# Designing an antibody against a DUF433 protein

The target is a DUF433 domain-containing protein from cyanobacteria (Cyanophyceae).

Target sequence: MTLQELQERVLQLPLQDRWQLVQQLLGSIQQETLEIGLPLNDEQAFPQIQYWTGTSGQANASIKGTGIRVQTIVIANTEWAWDVNKIAEEYDLSPAQVAEALRFYEAHKAEINDAISSGVALEAAAIHA

Starting antibody Fv: VH: EVQLVQSGPELKKPGASVKVSCKASGYTSTLFSINWVRQAPGQGLEWMGWISKSDFKPTYADDFKGRFVFSLDTSVSTAYLQISSLKAEDTAVYYCERRSWRGNWGQGTLVTVSS VL: DIQVTQSPSSLSASVGDRVTITCITSTDKYSEINWYQQKPGKVPKLLISGDFNLQPGVPSRFSGSGSGTDFTLTISSLQPEDVATYYCLQKYGDLSTFGQGTKVEIK

Modelled complex:
């Protein structure tokens, strides 16, 4: 049985049974998390990356406070073969911010590659509030 | 805030050379990657090329390969544009621009070439 | 060299009108567009970098958008102080090129 097939069957359960299953799963996950020390979530692992939504409705992974998208940095690194320092200079970023965006890409490749290949238009965003 | 201060206007004869300077000033003495942009009288902006602070390599637009040379001198936080074998059609305002996400423009340097 | 086509070459509109200026890039790959404003007798000023990042101090009536090869600068409500020539700059790697410019006037 695939995970998708299991999910489809679980979603057919009565609400009370789904609630009970969620509680059991949370307990199991919490216990295993304590025992093996699971990796940090995205907010902890990538504190300089945030999502924002333009007027088109598309969510964009960006460097906090800059409006610079992770995909912009990825294109510069992969298509133009620019190193971290050259990218940092181009976009007025620290090398650490650029490196974090590239690490975020490695953890979210499918999402970022899809954004790159779609060529989605983005609305201008205010750089400061 | 970074400011780019360019050298003053130049009046030259055809065949002469000119060196335009673009000095970065502000809280730091570091120089930046610099775009060079030309605007002939009554005309639009022309991107001439840029020079990278990271590797000191210039890139020139096709029309500016040959007589135009970009350089950086980090000891005085200054970028230079040298134009050799000046022609009448080189008469223009020459701008330096900080090549960055925020961009800053120098005030422009008028170079006039006339016999 | 890369090439970009900017249109229109000039336009005249009333105060409060929505104004759009279009740049079409020479490549269907990963270009960035900067937008510049040059008021008569002044140095150019960067308005929008990377097709959507408004520079500090630029009014929110200015916005950039685009996809693929088509990029647009929009002024949602034209004001008298917006009389200027507007330029796009296509960036592709180490290369850049300016559009021809769009002169914006008030009727």
């Amino acid at each position: 049985m695939t995970l998708q097939e299991l999910q489809e069957r679980v979603l057919q359960l009565p609400l009370q049974d789904r609630w009970q299953l969620v509680q059991q799963l949370l307990g199991s996950i919490q216990q295993e998390t304590l025992e093996i020390g699971l990796p940090l979530n995205d907010e902890q692992a990538f504190p300089q990356i945030q999502y924002w939504t333009g007027t088109s409705g598309q969510a964009n992974a960006s460097i906090k406070g800059t409006g610079i998208r992770v995909q912009t940095i990825v294109i510069a690194n992969t298509e133009w073969a620019w190193d971290v320092n050259k990218i940092a200079e181009e976009y007025d970023l620290s090398p650490a911010q650029v490196a974090e965006a590239l690490r975020f890409y490695e953890a979210h490749k499918a999402e970022i590659n899809d954004a790159i290949s779609s060529g989605v238009a983005l609305e201008a965003a205010a750089i400061h509030a | 805030e970074v400011q780019l201060v360019q050298s003053g206007p130049e009046l030259k004869k055809p065949g002469a050379s000119v060196k335009v300077s673009c000095k970065a000033s502000g809280y730091t003495s570091t120089l930046f990657s610099i775009n060079w942009v030309r605007q002939a009288p009554g005309q639009g902006l022309e991107w001439m090329g840029w020079i990278s602070k990271s590797d000191f390599k210039p890139t020139y637009a096709d029309d500016f390969k040959g007589r135009f040379v970009f350089s950086l001198d980090t000891s005085v936080s200054t970028a230079y544009l040298q134009i050799s074998s000046l022609k009448a059609e080189d008469t223009a305002v020459y701008y330096c621009e900080r090549r960055s996400w925020r961009g800053n423009w120098g005030q422009g340097t008028l170079v006039t070439v006339s016999s | 060299d890369i090439q970009v086509t900017q249109s229109p070459s000039s336009l005249s509109a009333s105060v409060g009108d929505r104004v759009t200026i279009t740049c079409i890039t020479s490549t269907d790959k990963y270009s960035e567009i900067n937008w510049y404003q040059q008021k008569p007798g002044k140095v150019p000023k960067l308005l929008i970098s990377g097709d959507f990042n408004l520079q500090p101090g630029v009014p929110s009536r200015f916005s950039g958008s685009g996809s693929g090869t088509d990029f647009t600068l929009t002024i949602s409500s034209l004001q008298p102080e917006d009389v200027a020539t507007y330029y796009c700059l296509q960036k592709y790697g180490d290369l850049s090129t300016f559009g021809q410019g769009t002169k914006v006037e008030i009727k």

The site combines an acidic stretch (Glu89, Glu90, Asp92), basic Arg69 and Lys86, and hydrophobic side chains including Ile75, Trp80 and Ile116. Antibody residues carry H: (heavy) or L: (light) and are numbered sequentially along each chain; target residues have no prefix.

All structures and binding effects here are computed, not measured. Each variant is compared with the template, the best design so far.

## 1. H:Ser100 and L:Asp51

With tyrosine in place of both H:Ser100 and L:Asp51, predicted affinity falls sharply. The serine hydrogen-bonds to Asp92, and the aspartate grazes Arg69. Two bulky rings may not fit, but the variant has no reliable pose to confirm this.

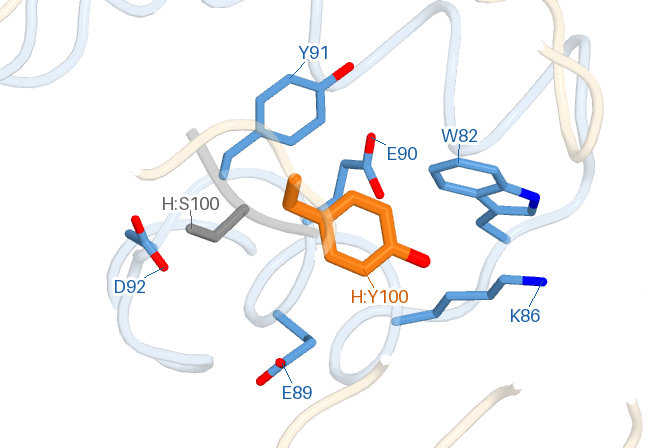
Tyrosine in place of H:Ser100, overlaid on the template's pose near Glu90, Tyr91 and Asp92, with the old side chain gray, the new orange and target residues blue. In every panel, a dashed line is a polar contact in that particular model; a bond that most other predictions lack is treated as absent in the text.

## 2. H:Ser54 and L:Gly93

Glycine in place of H:Ser54 and glutamate in place of L:Gly93 make the modelled binder stick much less tightly. The new glycine's backbone bonds to Glu89 and the glutamate rests against Trp80. However, the antibody shifts, and H:Arg99 and H:Trp101 lose contacts with Glu90, which may outweigh those gains.

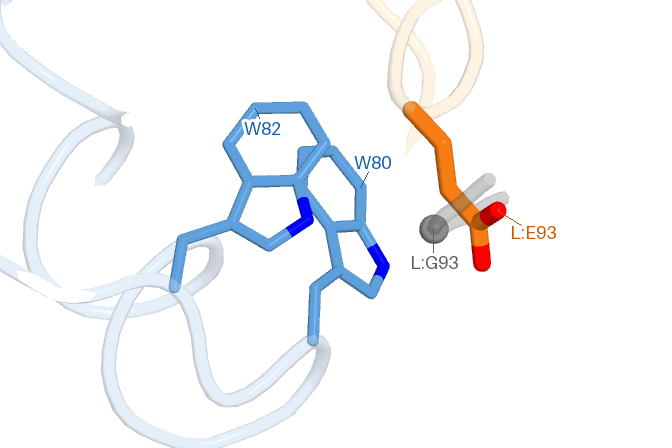
Glutamate in place of L:Gly93, with Trp80 and Trp82.

## 3. H:Trp101 and L:Gly93

With tyrosine in place of H:Trp101 and phenylalanine in place of L:Gly93, the predicted hold is far looser. The tryptophan lies against Ile68, Tyr91 and Asp92, while the glycine skims Trp80 and Trp82. No dependable pose emerges, so the cause remains open.

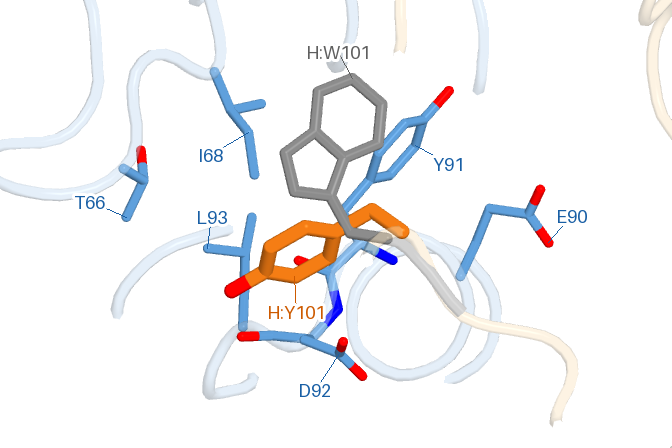
Tyrosine in place of H:Trp101, overlaid on the template's pose near Ile68, Tyr91 and Asp92.

## 4. H:Phe32 and H:Arg99

Asparagine in place of H:Phe32 and lysine in place of H:Arg99 reduce computed binding. Asparagine adds a hydrogen bond to Asp92, but lysine, though still positive, lacks arginine's salt bridge to Glu90. The pose also moves, costing H:Ser100 its bond to Asp92.

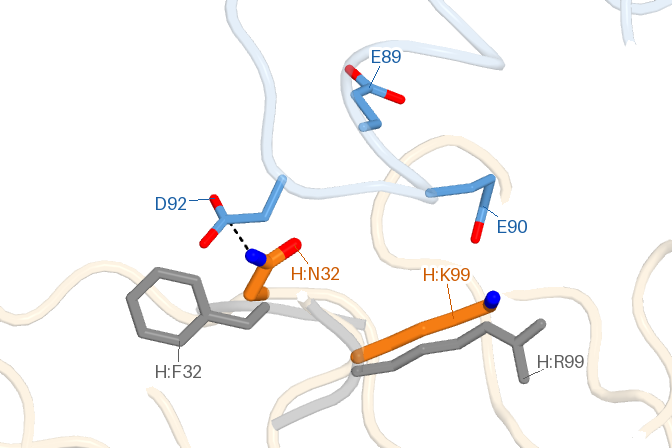
Lysine in place of H:Arg99 and asparagine in place of H:Phe32 near Glu89, Glu90 and Asp92, with the old binder overlaid on the new pose.

## 5. L:Leu54 and L:Pro56

The variant with valine in place of L:Leu54 and lysine in place of L:Pro56 is expected to bind about as well as the template. Leucine only brushes Ala124 and Ala125, and neither proline nor the new residues make lasting contact, so little seems at stake.

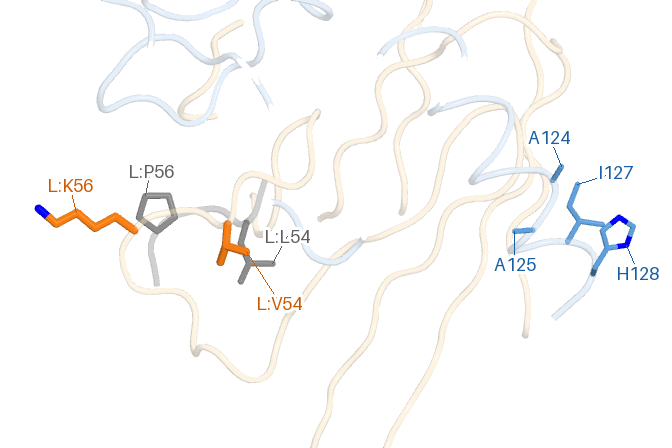
Valine in place of L:Leu54 and lysine in place of L:Pro56, with Ala124, Ala125 and Ile127.

## 6. H:Phe32 and L:Tyr30

After tyrosine in place of H:Phe32 and methionine in place of L:Tyr30, predicted affinity is essentially unchanged. Neither ring at H:32 engages the target much. Methionine gives up Glu79 but still covers Ile75 and Ile116, suggesting that this greasy patch accepts a flexible hydrophobic group.

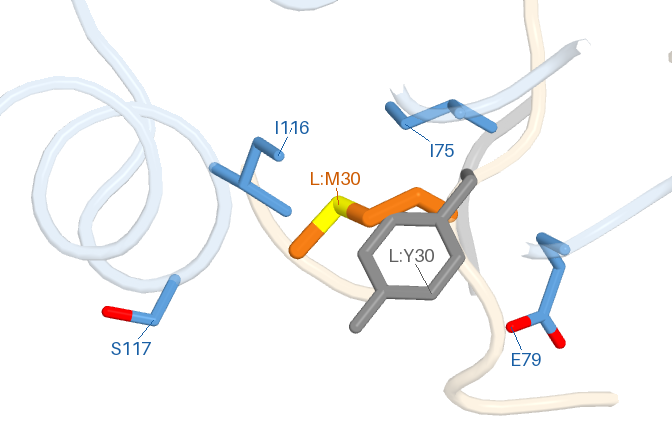
Methionine in place of L:Tyr30, with Ile75, Glu79 and Ile116.

## 7. L:Asn53 and L:Leu54

Valine in place of L:Asn53 and threonine in place of L:Leu54 leave the modelled binder sticking much as before. Valine keeps the Gly67 contact and adds Ile127, while threonine stays peripheral. L:Asp51 picks up Arg69 as L:Phe52 releases it, perhaps an even trade.

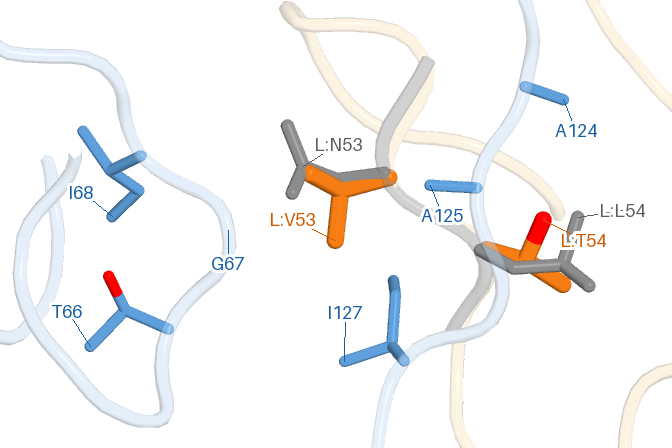
Valine in place of L:Asn53 and threonine in place of L:Leu54, with Gly67, Ala124 and Ile127.

## 8. H:Phe32 and L:Phe52

With lysine in place of H:Phe32 and tyrosine in place of L:Phe52, the predicted hold is firmer. Where phenylalanine hardly reaches Glu89, lysine forms salt bridges to both Glu89 and Asp92. Tyrosine, with its added hydroxyl, stays against Arg69 and hydrogen-bonds to it and to the Gly67 backbone. These gains apparently outweigh other heavy-chain bonds lost at Asp92. This variant becomes the template.

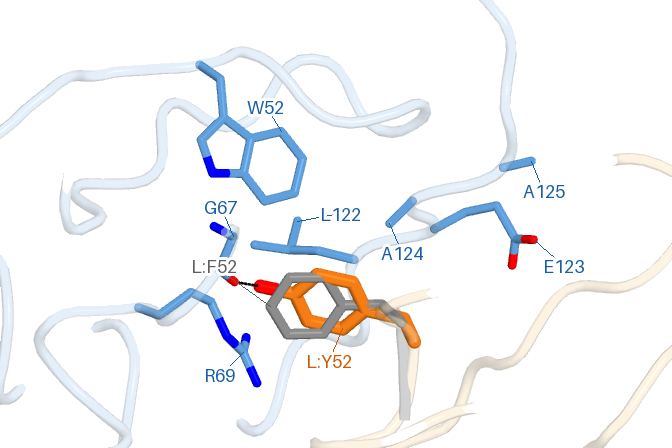
Tyrosine in place of L:Phe52, with Trp52, Gly67 and Arg69.

## 9. H:Asp55 and L:Tyr52

Tyrosine in place of H:Asp55 and phenylalanine in place of L:Tyr52 weaken computed binding. The new tyrosine reaches Asp83 and leans on Lys86, which aspartate only grazes. Phenylalanine touches just Glu123, losing the bonds to Gly67 and Arg69. The hydroxyl may matter, although the paired change prevents a clean test.

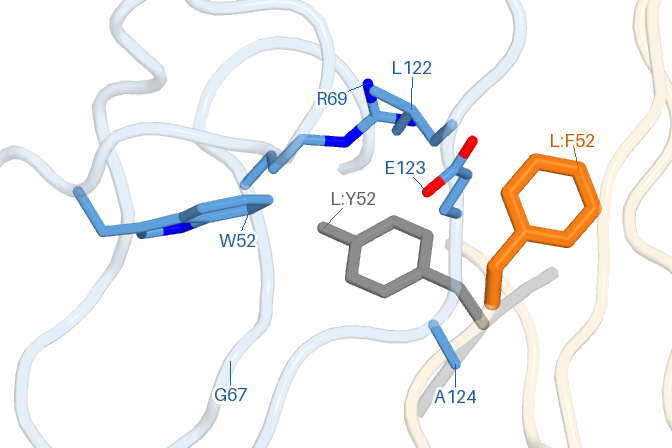
Phenylalanine in place of L:Tyr52, with Gly67, Arg69 and Glu123.

## 10. H:Trp101 and L:Tyr92

The variant with arginine in place of H:Trp101 and tryptophan in place of L:Tyr92 should, by prediction, bind more tightly. In a shifted pose, arginine gives up Ile68 and Tyr91, bonds to the Thr66 backbone and keeps positive charge beside Asp92. The larger ring at L:92 settles against Trp80, which tyrosine scarcely meets. Either could help, and both enter the template.

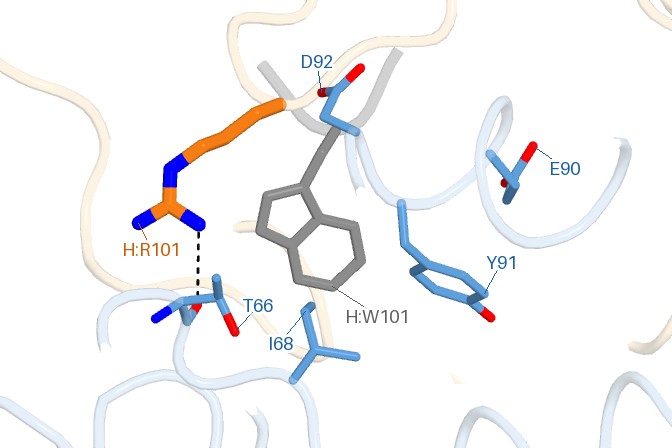
Arginine in place of H:Trp101, with Thr66, Tyr91 and Asp92.

## 11. H:Arg101 and L:Asp94

With lysine in place of H:Arg101 and leucine in place of L:Asp94, predicted affinity drops steeply. Lysine still touches Asp92 but loses the hydrogen bonds there and at Thr66. Leucine contacts Trp80 and Trp82 but cannot replace aspartate's salt bridge to Lys86. The antibody shifts and H:Lys32 loses its bonds to Glu89, so added hydrophobic contact seems poor compensation.

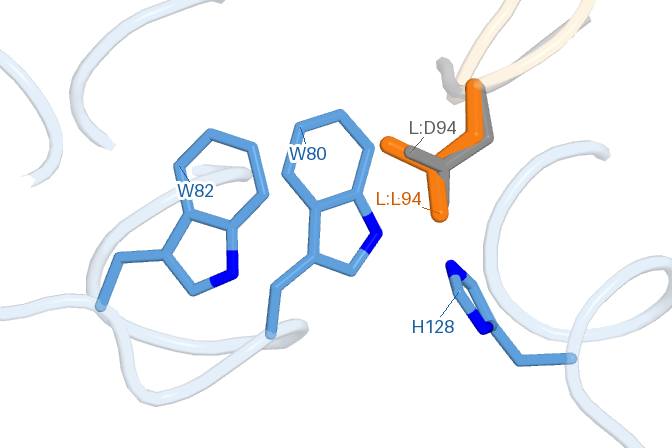
Leucine in place of L:Asp94 near Trp80 and Trp82, with the old binder overlaid on the new pose.

## 12. H:Lys32 and H:Arg101

Tyrosine in place of H:Lys32 and proline in place of H:Arg101 make the modelled binder stick less tightly. As the pose moves, tyrosine finds no stable partner, forfeiting both salt bridges. Proline sits against Tyr91 and Asp92 but cannot donate a hydrogen bond. Removing two positive charges beside an acidic stretch plausibly explains the loss.

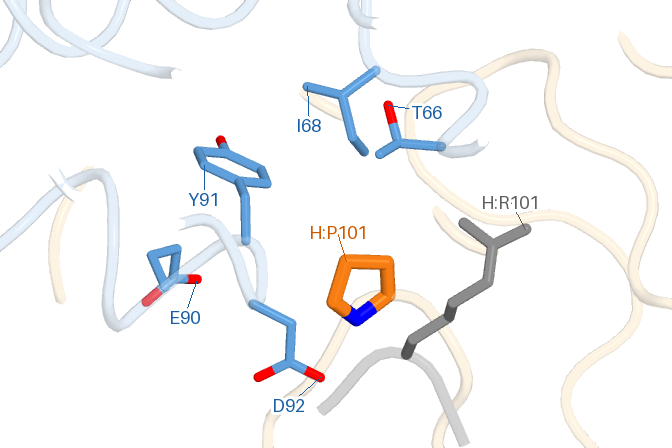
Proline in place of H:Arg101, with Thr66, Tyr91 and Asp92.

## 13. L:Glu32 and L:Trp92

With tryptophan in place of L:Glu32 and lysine in place of L:Trp92, the predicted hold is firmer. Glutamate contacts Tyr91, whereas the broad indole ring, in a shifted pose, spans Arg69, Thr72, Ile75, Trp80 and Val120. Lysine makes only slight contact with Trp80. Covering this largely nonpolar surface is the likelier benefit, though it is not isolated. Both changes join the template.

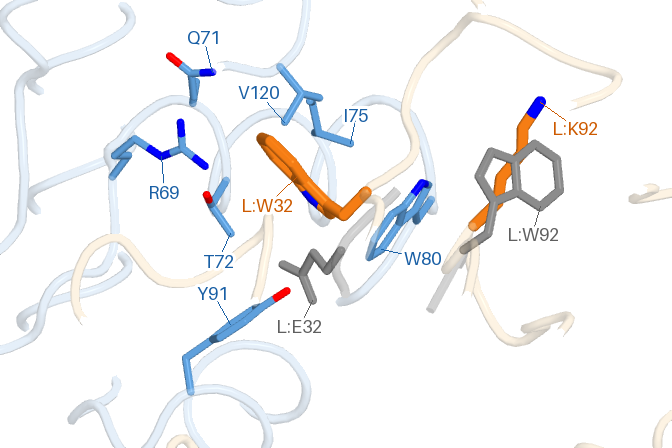
Tryptophan in place of L:Glu32 and lysine in place of L:Trp92, with Arg69, Ile75, Trp80 and Val120.

## 14. L:Tyr30 and L:Asn53

Asparagine in place of L:Tyr30 and aspartate in place of L:Asn53 lower computed binding. The pose shifts, and the new asparagine bonds to Gln71 and the Ile116 backbone but, of tyrosine's packing partners, keeps only Ile75. Aspartate abandons Trp52, Gly67 and Arg69. Lost packing at both positions probably outweighs the new bonds.

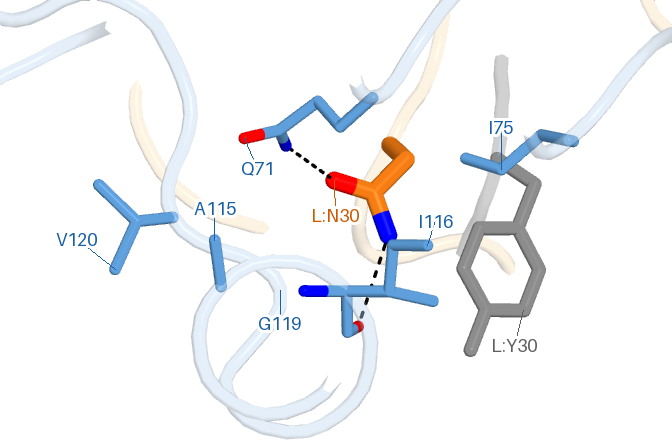
Asparagine in place of L:Tyr30 near Gln71, Ile75 and Ile116, with the old binder overlaid on the new pose.

## What the target wants

Variant 13 is the best design, predicted to bind far better than the start. It carries H:Lys32, H:Arg101, L:Trp32, L:Tyr52 and L:Lys92.

Final sequence: VH: EVQLVQSGPELKKPGASVKVSCKASGYTSTLKSINWVRQAPGQGLEWMGWISKSDFKPTYADDFKGRFVFSLDTSVSTAYLQISSLKAEDTAVYYCERRSRRGNWGQGTLVTVSS VL: DIQVTQSPSSLSASVGDRVTITCITSTDKYSWINWYQQKPGKVPKLLISGDYNLQPGVPSRFSGSGSGTDFTLTISSLQPEDVATYYCLQKKGDLSTFGQGTKVEIK

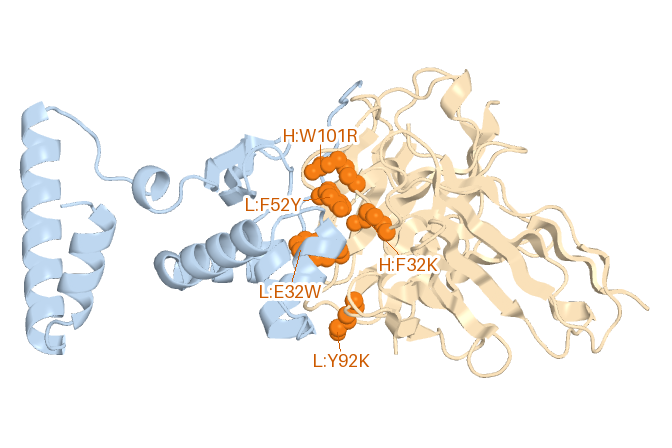
The final complex, with the target pale blue, the binder pale orange and side chains that differ from the start as orange spheres.

Because every variant pairs two changes, individual preferences are inferences. The predictions favor positive side chains facing the acidic stretch: lysine at H:32 for Glu89 and Asp92, and arginine at H:99 for Glu90. They also favor arginine at H:101, reaching the Thr66 backbone, and aspartate at L:94, opposite Lys86.

The nonpolar surface around Ile75, Trp80 and Ile116 suits tryptophan at L:32 and a sizeable hydrophobic group at L:30. Tyrosine at L:52, finally resting against Ile68 and Tyr91, offers both packing and hydrogen bonding.

The predictions argue against treating lysine as interchangeable with arginine, replacing L:Gly93 with larger residues, or trading salt bridges and broad packing for scattered new contacts.